Student: The target is a fibronectin type-III domain of the human collagen alpha-1(VII) chain.

Target sequence: ALGTLHVVQRGEHSLRLRWEPVPRAQGFLLHWQPEGGQEQSRVLGPELSSYHLDGLEPATQYRVRLSVLGPAGEGPSAEVTARTESPRV

Starting nanobody sequence: EVQLVESGGGLVQPGRSLTLSCAASGFTLSNYLTGWYRQAPGKQRELVAAIHGTHIYYADSVKGRFTISRDNAKNSIYLQMNSLRPEDTALYYCARLPSYFRGNGFVWGQGTQVTVSS

Co-folded model of the target and the binder:
Amino acid sequence: ALGTLHVVQRGEHSLRLRWEPVPRAQGFLLHWQPEGGQEQSRVLGPELSSYHLDGLEPATQYRVRLSVLGPAGEGPSAEVTARTESPRV
Amino acid sequence: EVQLVESGGGLVQPGRSLTLSCAASGFTLSNYLTGWYRQAPGKQRELVAAIHGTHIYYADSVKGRFTISRDNAKNSIYLQMNSLRPEDTALYYCARLPSYFRGNGFVWGQGTQVTVSS
Repeated sequence: ALGTLHVVQRGEHSLRLRWEPVPRAQGFLLHWQPEGGQEQSRVLGPELSSYHLDGLEPATQYRVRLSVLGPAGEGPSAEVTARTESPRV
Repeated sequence: EVQLVESGGGLVQPGRSLTLSCAASGFTLSNYLTGWYRQAPGKQRELVAAIHGTHIYYADSVKGRFTISRDNAKNSIYLQMNSLRPEDTALYYCARLPSYFRGNGFVWGQGTQVTVSS
């Protein structure tokens, strides 16, 4: 099962994500969407338990969802919301 | 209606190549994470490759041999399969992977058979 999805670091253009390792995962489906913007997604390798999500807009709230891809297709998911750092003035 | 239709499967000898095609209708393919799954006899279905924007994923078992691509004008994705091995024998499915924030689950095609045998 998938536990909590954590944001362990926030940058101006990035969020570092962490989760408990999932044995027997075939991969992970990562979704992220800025407030008022379009959803983006990608597949992550099954060995990962952290990910540096970059290419983000500064000072922007993101909804981030991670789902396990398993032998039966869809597996459990977790979601977190976080804001990227503001640019320096 | 949302549909995915695969084509291009067949019987080939080991070491040869095939290109699979998947045409999407009822949605704009480039707005979604899409890709290819396969299911070999007696095995569970597995993700082979996926693409969304510039993000591309390959399973380790196919890296360097398979290439996924997308043609937005034809609303299609392709799987170029080179250096085929008997282990690549499977029913290959085109899929639209879930779009959580739009509330969409998996969409599957009917599958196209690839058989790699002497």

Tutor: Every structure and every shift in binding discussed here is computed rather than measured.

Student: Numbering sequentially along each chain, the first mutant combines I56->P in CDR2 with Y100->R in CDR3. I56 grazes target R42, while Y100 lies against target H31 and R65 and hydrogen-bonds to R65, E79 and, through its backbone, E39. Is this a poorer binder than the start?

Tutor: Yes, it is predicted to be poorer. P56 makes no steady contact, R100 keeps only the backbone bond, and binder H52 loses a bond to target S41. Either change could be responsible. The start remains the incumbent, our best design so far.

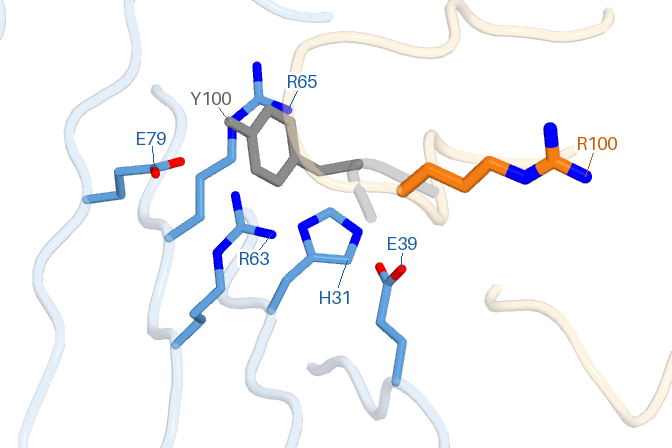
Y100->R near target H31, E39, R65 and E79, with the old side chain gray, the new one orange and target residues blue. Here and below, any dashes link polar atoms that lie close in one sampled model; some don't hold up in repeat predictions, and the text doesn't count them.

Student: Y57 in CDR2 rests on target V43. Does Y57->M leave binding intact?

Tutor: Yes, predicted binding is essentially untouched, and the incumbent stays. Methionine still covers V43, which may be enough, although a few contacts shift elsewhere.

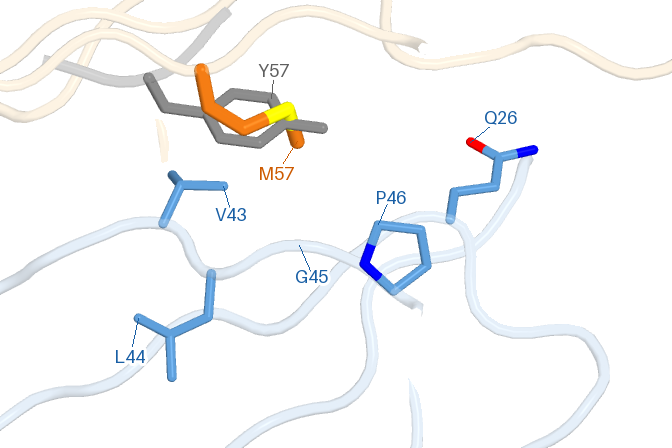
Y57->M beside target V43, L44 and G45.

Student: P98 in CDR3 touches target L29, and its backbone hydrogen-bonds to target H31. Which way does P98->S shift affinity?

Tutor: Upward; predicted affinity rises, and this becomes the incumbent. Serine gives up L29 but keeps the backbone bond and adds a hydrogen bond to target E74. Its small hydroxyl group probably suits that acidic neighbor.

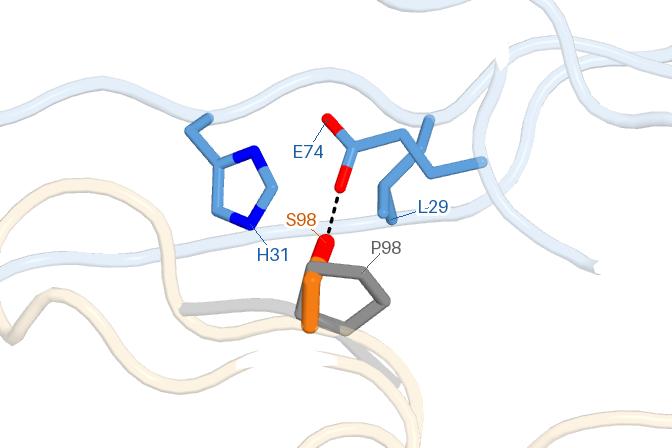
P98->S among target L29, H31 and E74.

Student: Also in CDR3, L97 touches target L29 and S99 hydrogen-bonds to target E39. Would L97->F with S99->Y make the binder better?

Tutor: Probably, yes; the prediction improves, and both carry forward. F97 spans target L29, V43 and L69, while Y99 lies against E39 in place of the hydrogen bond. Fuller coverage of the hydrophobic patch is a plausible reason, but neither change can take the credit alone.

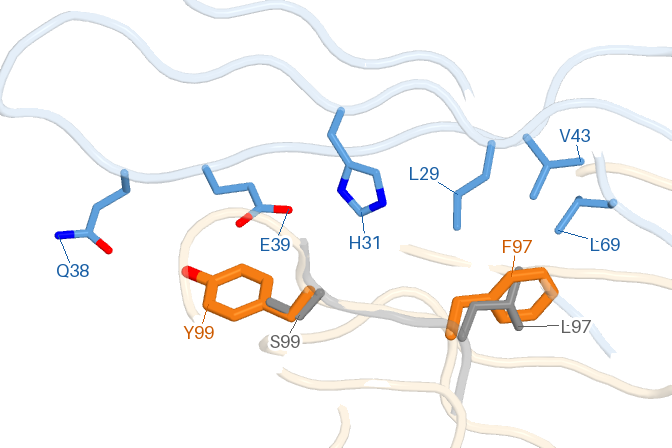
L97->F and S99->Y with target L29, E39, V43 and L69.

Student: F106 in CDR3 sits against target L69, G73 and E74. Would F106->N help or hurt the interaction?

Tutor: Hurt, and badly, in the prediction. Asparagine only brushes G73 and E74, and binder F97 loses target V43. The large ring seems both to cover the target and to support its aromatic partner.

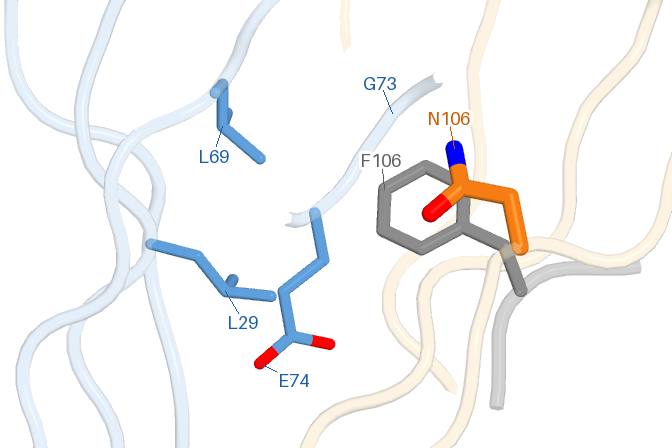
F106->N near target L69, G73 and E74.

Student: H55 in CDR2 contacts target R42 and V43 and hydrogen-bonds to the V43 backbone. Is the H55->W mutant a poorer binder than the incumbent?

Tutor: Yes, it is modelled as poorer. Tryptophan stays against R42 but loses V43, hydrogen bond included. The bulkier ring probably cannot place its nitrogen where histidine does.

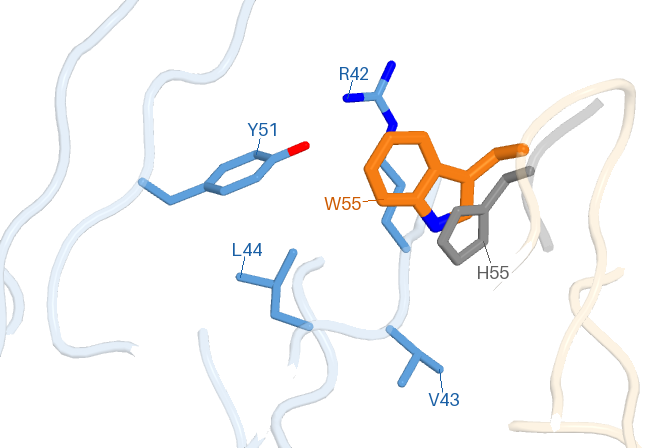
H55->W beside target R42 and V43.

Student: In the incumbent, Y100 contacts target H31, R65, S67 and E74, hydrogen-bonding to the latter two and, by its backbone, to E39. Does Y100->E leave binding intact?

Tutor: Yes, computed binding is about the same, so tyrosine stays. Yet glutamate only skims H31 and E39. The contacts do not explain why losing so much costs so little.

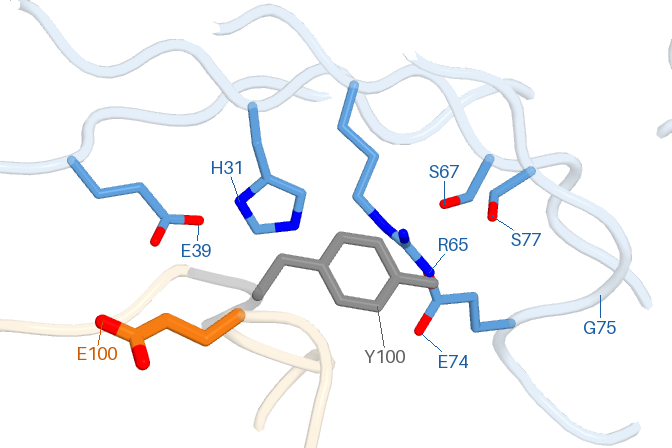
Y100->E with target H31, E39, R65, S67 and E74.

Student: Return to binder F106, on target L69, G73 and E74. Predict the direction in which F106->K shifts affinity.

Tutor: Downward; affinity is expected to drop sharply. Lysine retains only G73 and forms no salt bridge with E74. Binder F97 again loses target V43, and binder R45 loses its bond to the target P71 backbone. A flexible, charged chain appears a poor substitute for a flat hydrophobic face.

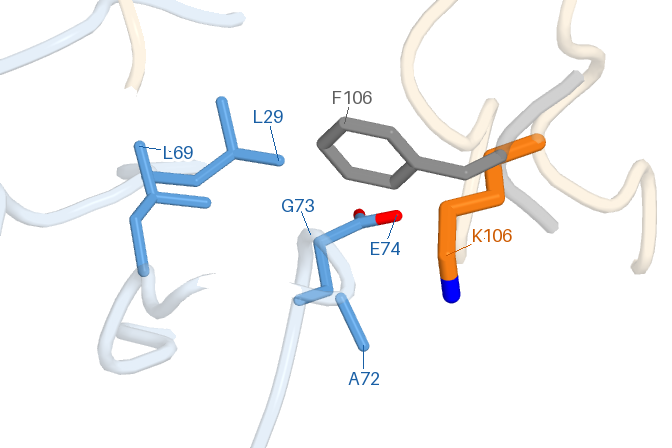
F106->K near target L69, G73 and E74.

Student: A50 in CDR2 scarcely reaches target V43. Would A50->L make the binder better?

Tutor: Probably not; it looks far worse in the prediction. Leucine does settle against V43, but binder L33 and H55 both lose target R42, and binder R45 loses its bond to target P71. Despite some new contacts elsewhere, the extra bulk probably wedges the surfaces out of their fit.

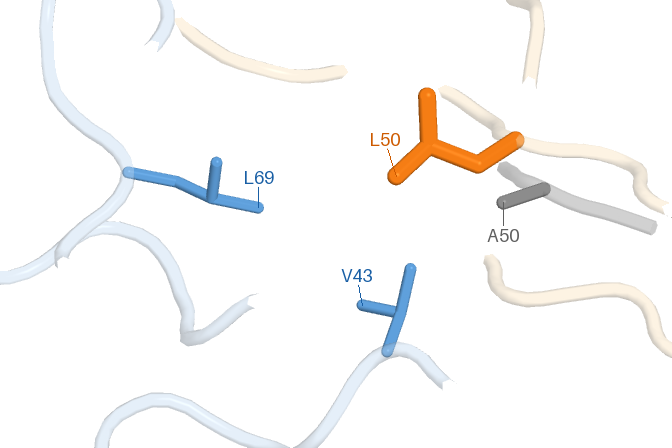
A50->L beside target V43 and L69.

Student: Binder S98 hydrogen-bonds to target E74. Would S98->G help or hurt?

Tutor: Hurt, as modelled. Glycine has no hydroxyl to offer E74 and makes only faint contact with target H31. The missing bond, perhaps with a looser loop, could account for the decline.

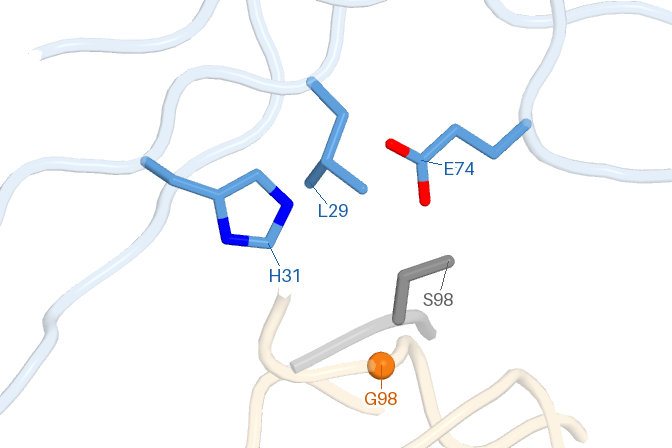
S98->G among target L29, H31 and E74.

Student: Binder H55 lies against target R42 and V43 and bonds to the V43 backbone. Is the H55->E mutant a poorer binder than the incumbent?

Tutor: Yes, it is predicted to be poorer. Glutamate forms a salt bridge with R42 but lets go of V43, and binder F106 loses target L69. As with tryptophan, engaging R42 alone seems not to replace histidine's hold on V43.

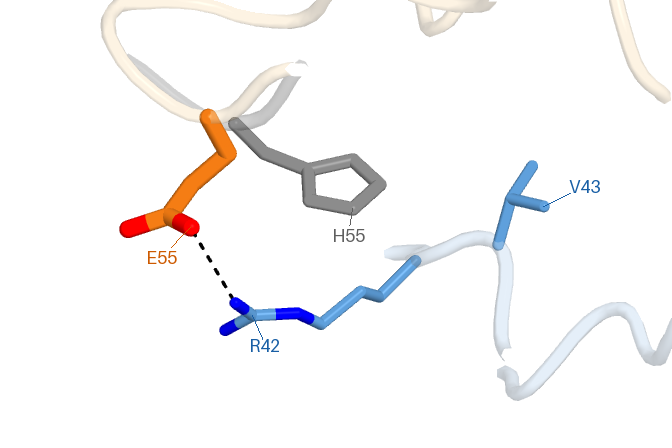
H55->E beside target R42 and V43.

Student: Binder F97 covers target L29, V43 and L69. Does F97->Y leave binding intact?

Tutor: No, it impairs predicted binding. Tyrosine touches the same residues, so the contacts give no explanation. One possibility is that its hydroxyl sheds water on entering this hydrophobic patch and finds no partner in return.

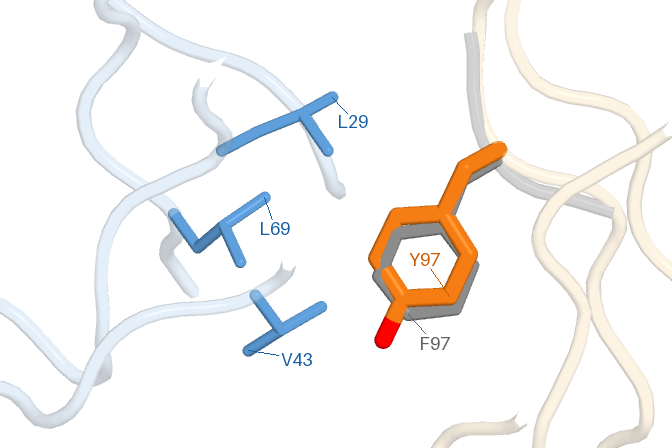
F97->Y against target L29, V43 and L69.

Student: Binder Y57 now rests on target V43 and G45. Which way does Y57->D shift affinity?

Tutor: Downward, with a large predicted drop. Aspartate keeps V43 but loses G45, and binder H55 and R45 lose their bonds to the target backbone. Since methionine is tolerated in the starting design, this spot probably prefers a sizeable, largely nonpolar side chain to a short, charged one.

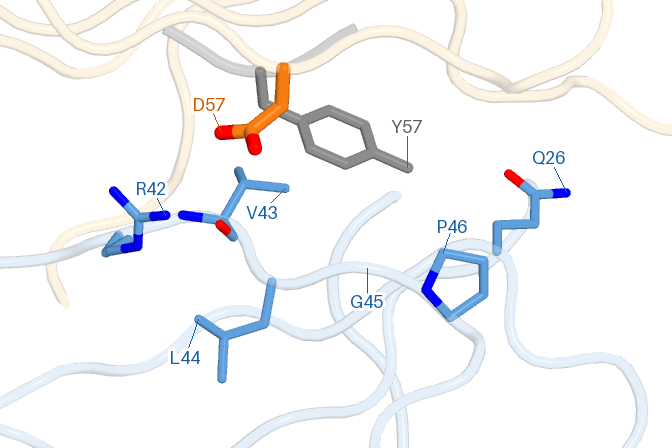
Y57->D near target V43, L44 and G45.

Student: Binder S98 bonds to target E74, and binder Y99 leans on target E39. Would S98->G with Y99->F make the binder better?

Tutor: Probably not; the computed result is far worse. F99 still leans on E39, but G98 loses the E74 bond and binder F106 loses target L69. The drop exceeds that for S98->G alone, hinting that the tyrosine hydroxyl matters, at least beside glycine, though it shows no bond to the target.

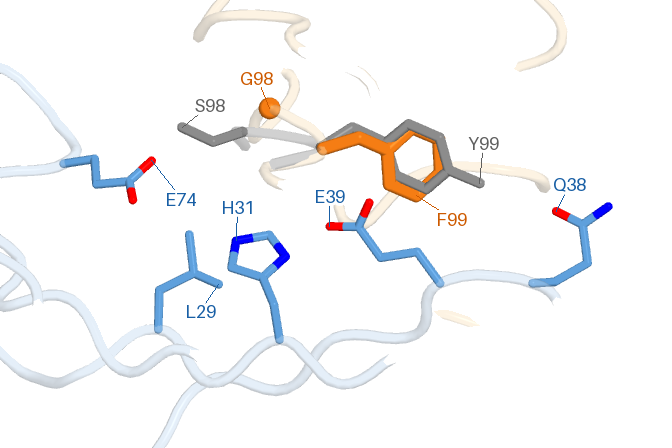
S98->G and Y99->F with target H31, E39 and E74.

Student: H52 in CDR2 has only a glancing contact with target S41 in the incumbent. Would H52->R help or hurt?

Tutor: Help, by the prediction, and this mutant becomes the incumbent. Arginine forms a salt bridge with target E39, hydrogen-bonds to its backbone and to S41, and lies along target Q40. Its length and positive tip probably reach partners that histidine cannot, outweighing binder F101's lost contact with target R65.

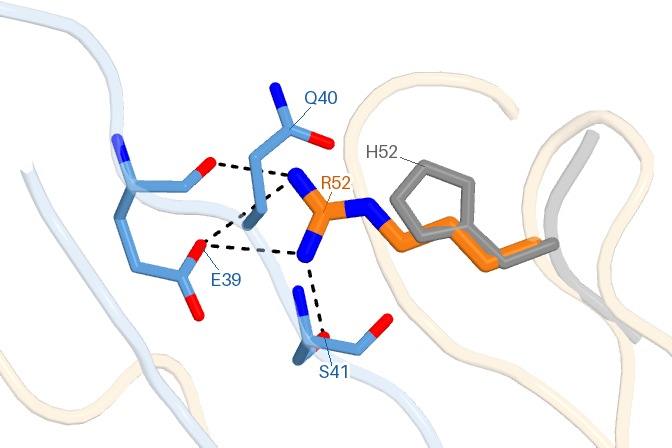
H52->R alongside target E39, Q40 and S41.

Student: Binder S98 still hydrogen-bonds to target E74. Is the S98->F mutant a poorer binder than this incumbent?

Tutor: Yes, it is expected to be poorer. Phenylalanine presses against E74 and makes a backbone bond to target H31, but its ring cannot supply the hydrogen bond to E74. Proline and glycine lack that bond too, which suggests why serine is preferred.

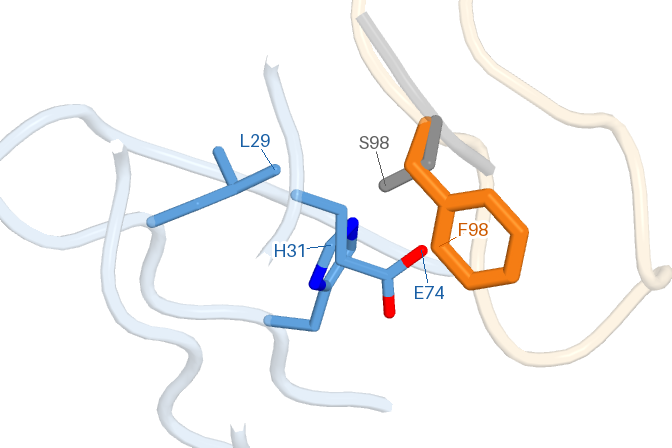
S98->F among target L29, H31 and E74.

Student: Binder F106 still covers target L69, G73 and E74. Does F106->D leave binding intact?

Tutor: No, it severely impairs modelled binding. Aspartate bonds to the E74 backbone but puts a negative charge near that acidic side chain, and binder F97 loses target V43. Repulsion may contribute, but lost hydrophobic packing is the likelier cause shared with asparagine and lysine.

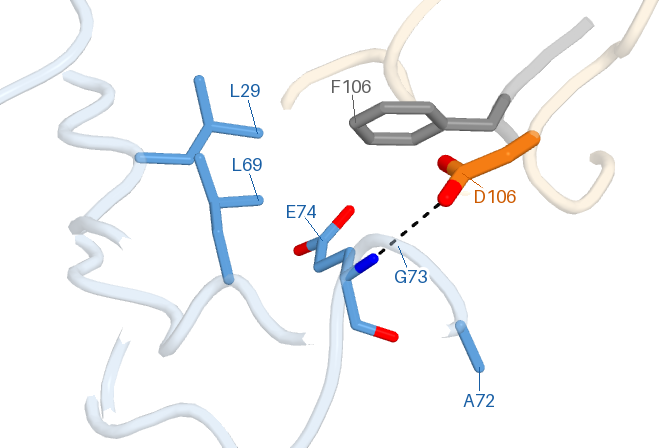
F106->D near target L69, G73 and E74.

Student: Binder Y57 remains on target V43 and G45. Predict the direction in which Y57->N shifts affinity.

Tutor: Downward; predicted affinity falls steeply. Asparagine keeps only V43, while binder H55 loses its packing against V43 and binder R52 slips off target Q40. Asparagine is neutral, so charge alone is unlikely to explain the aspartate result. Both are probably too short and polar.

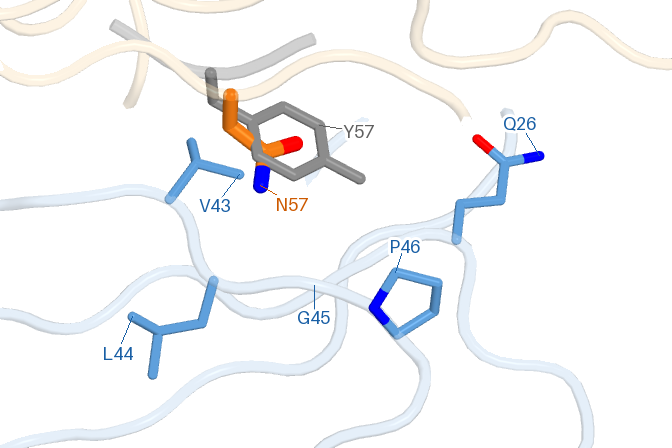
Y57->N near target V43, L44 and G45.

Student: Which design ranks best overall?

Tutor: The one carrying H52->R, L97->F, P98->S and S99->Y, which is predicted to bind far better than the start.

Its sequence: EVQLVESGGGLVQPGRSLTLSCAASGFTLSNYLTGWYRQAPGKQRELVAAIRGTHIYYADSVKGRFTISRDNAKNSIYLQMNSLRPEDTALYYCARFSYYFRGNGFVWGQGTQVTVSS

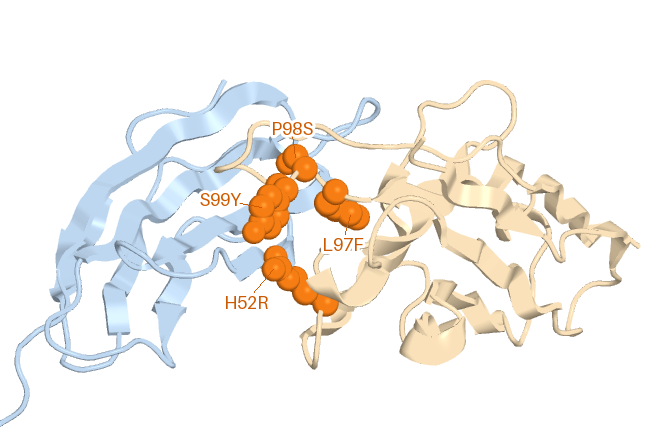
The whole final complex, with the target pale blue, the binder pale orange and side chains that differ from the start as orange spheres.

Student: What does this target want from a binder?

Tutor: The predictions favor hydrophobic cover over target L29, V43, L69 and G73, supplied by phenylalanines at binder positions 97 and 106. Nearby they favor a small residue at 50 and a substantial, largely nonpolar one at 57.

Around that core, they favor well-placed polar groups: binder R52 for target E39 and S41, binder H55 for the target V43 backbone, and binder S98 for target E74. Binder Y99 belongs to the preferred combination, though its own share is uncertain. Binder F101 makes broad contact but is never varied, and Y100 tolerates glutamate despite looking well connected.

They disfavor polar or charged replacements at 106, short polar residues at 57 and leucine's bulk at 50 most strongly. They also count against a hydroxyl on the ring at 97, and against giving up the hydrogen bonds at 55 or 98, even for a larger ring or a salt bridge.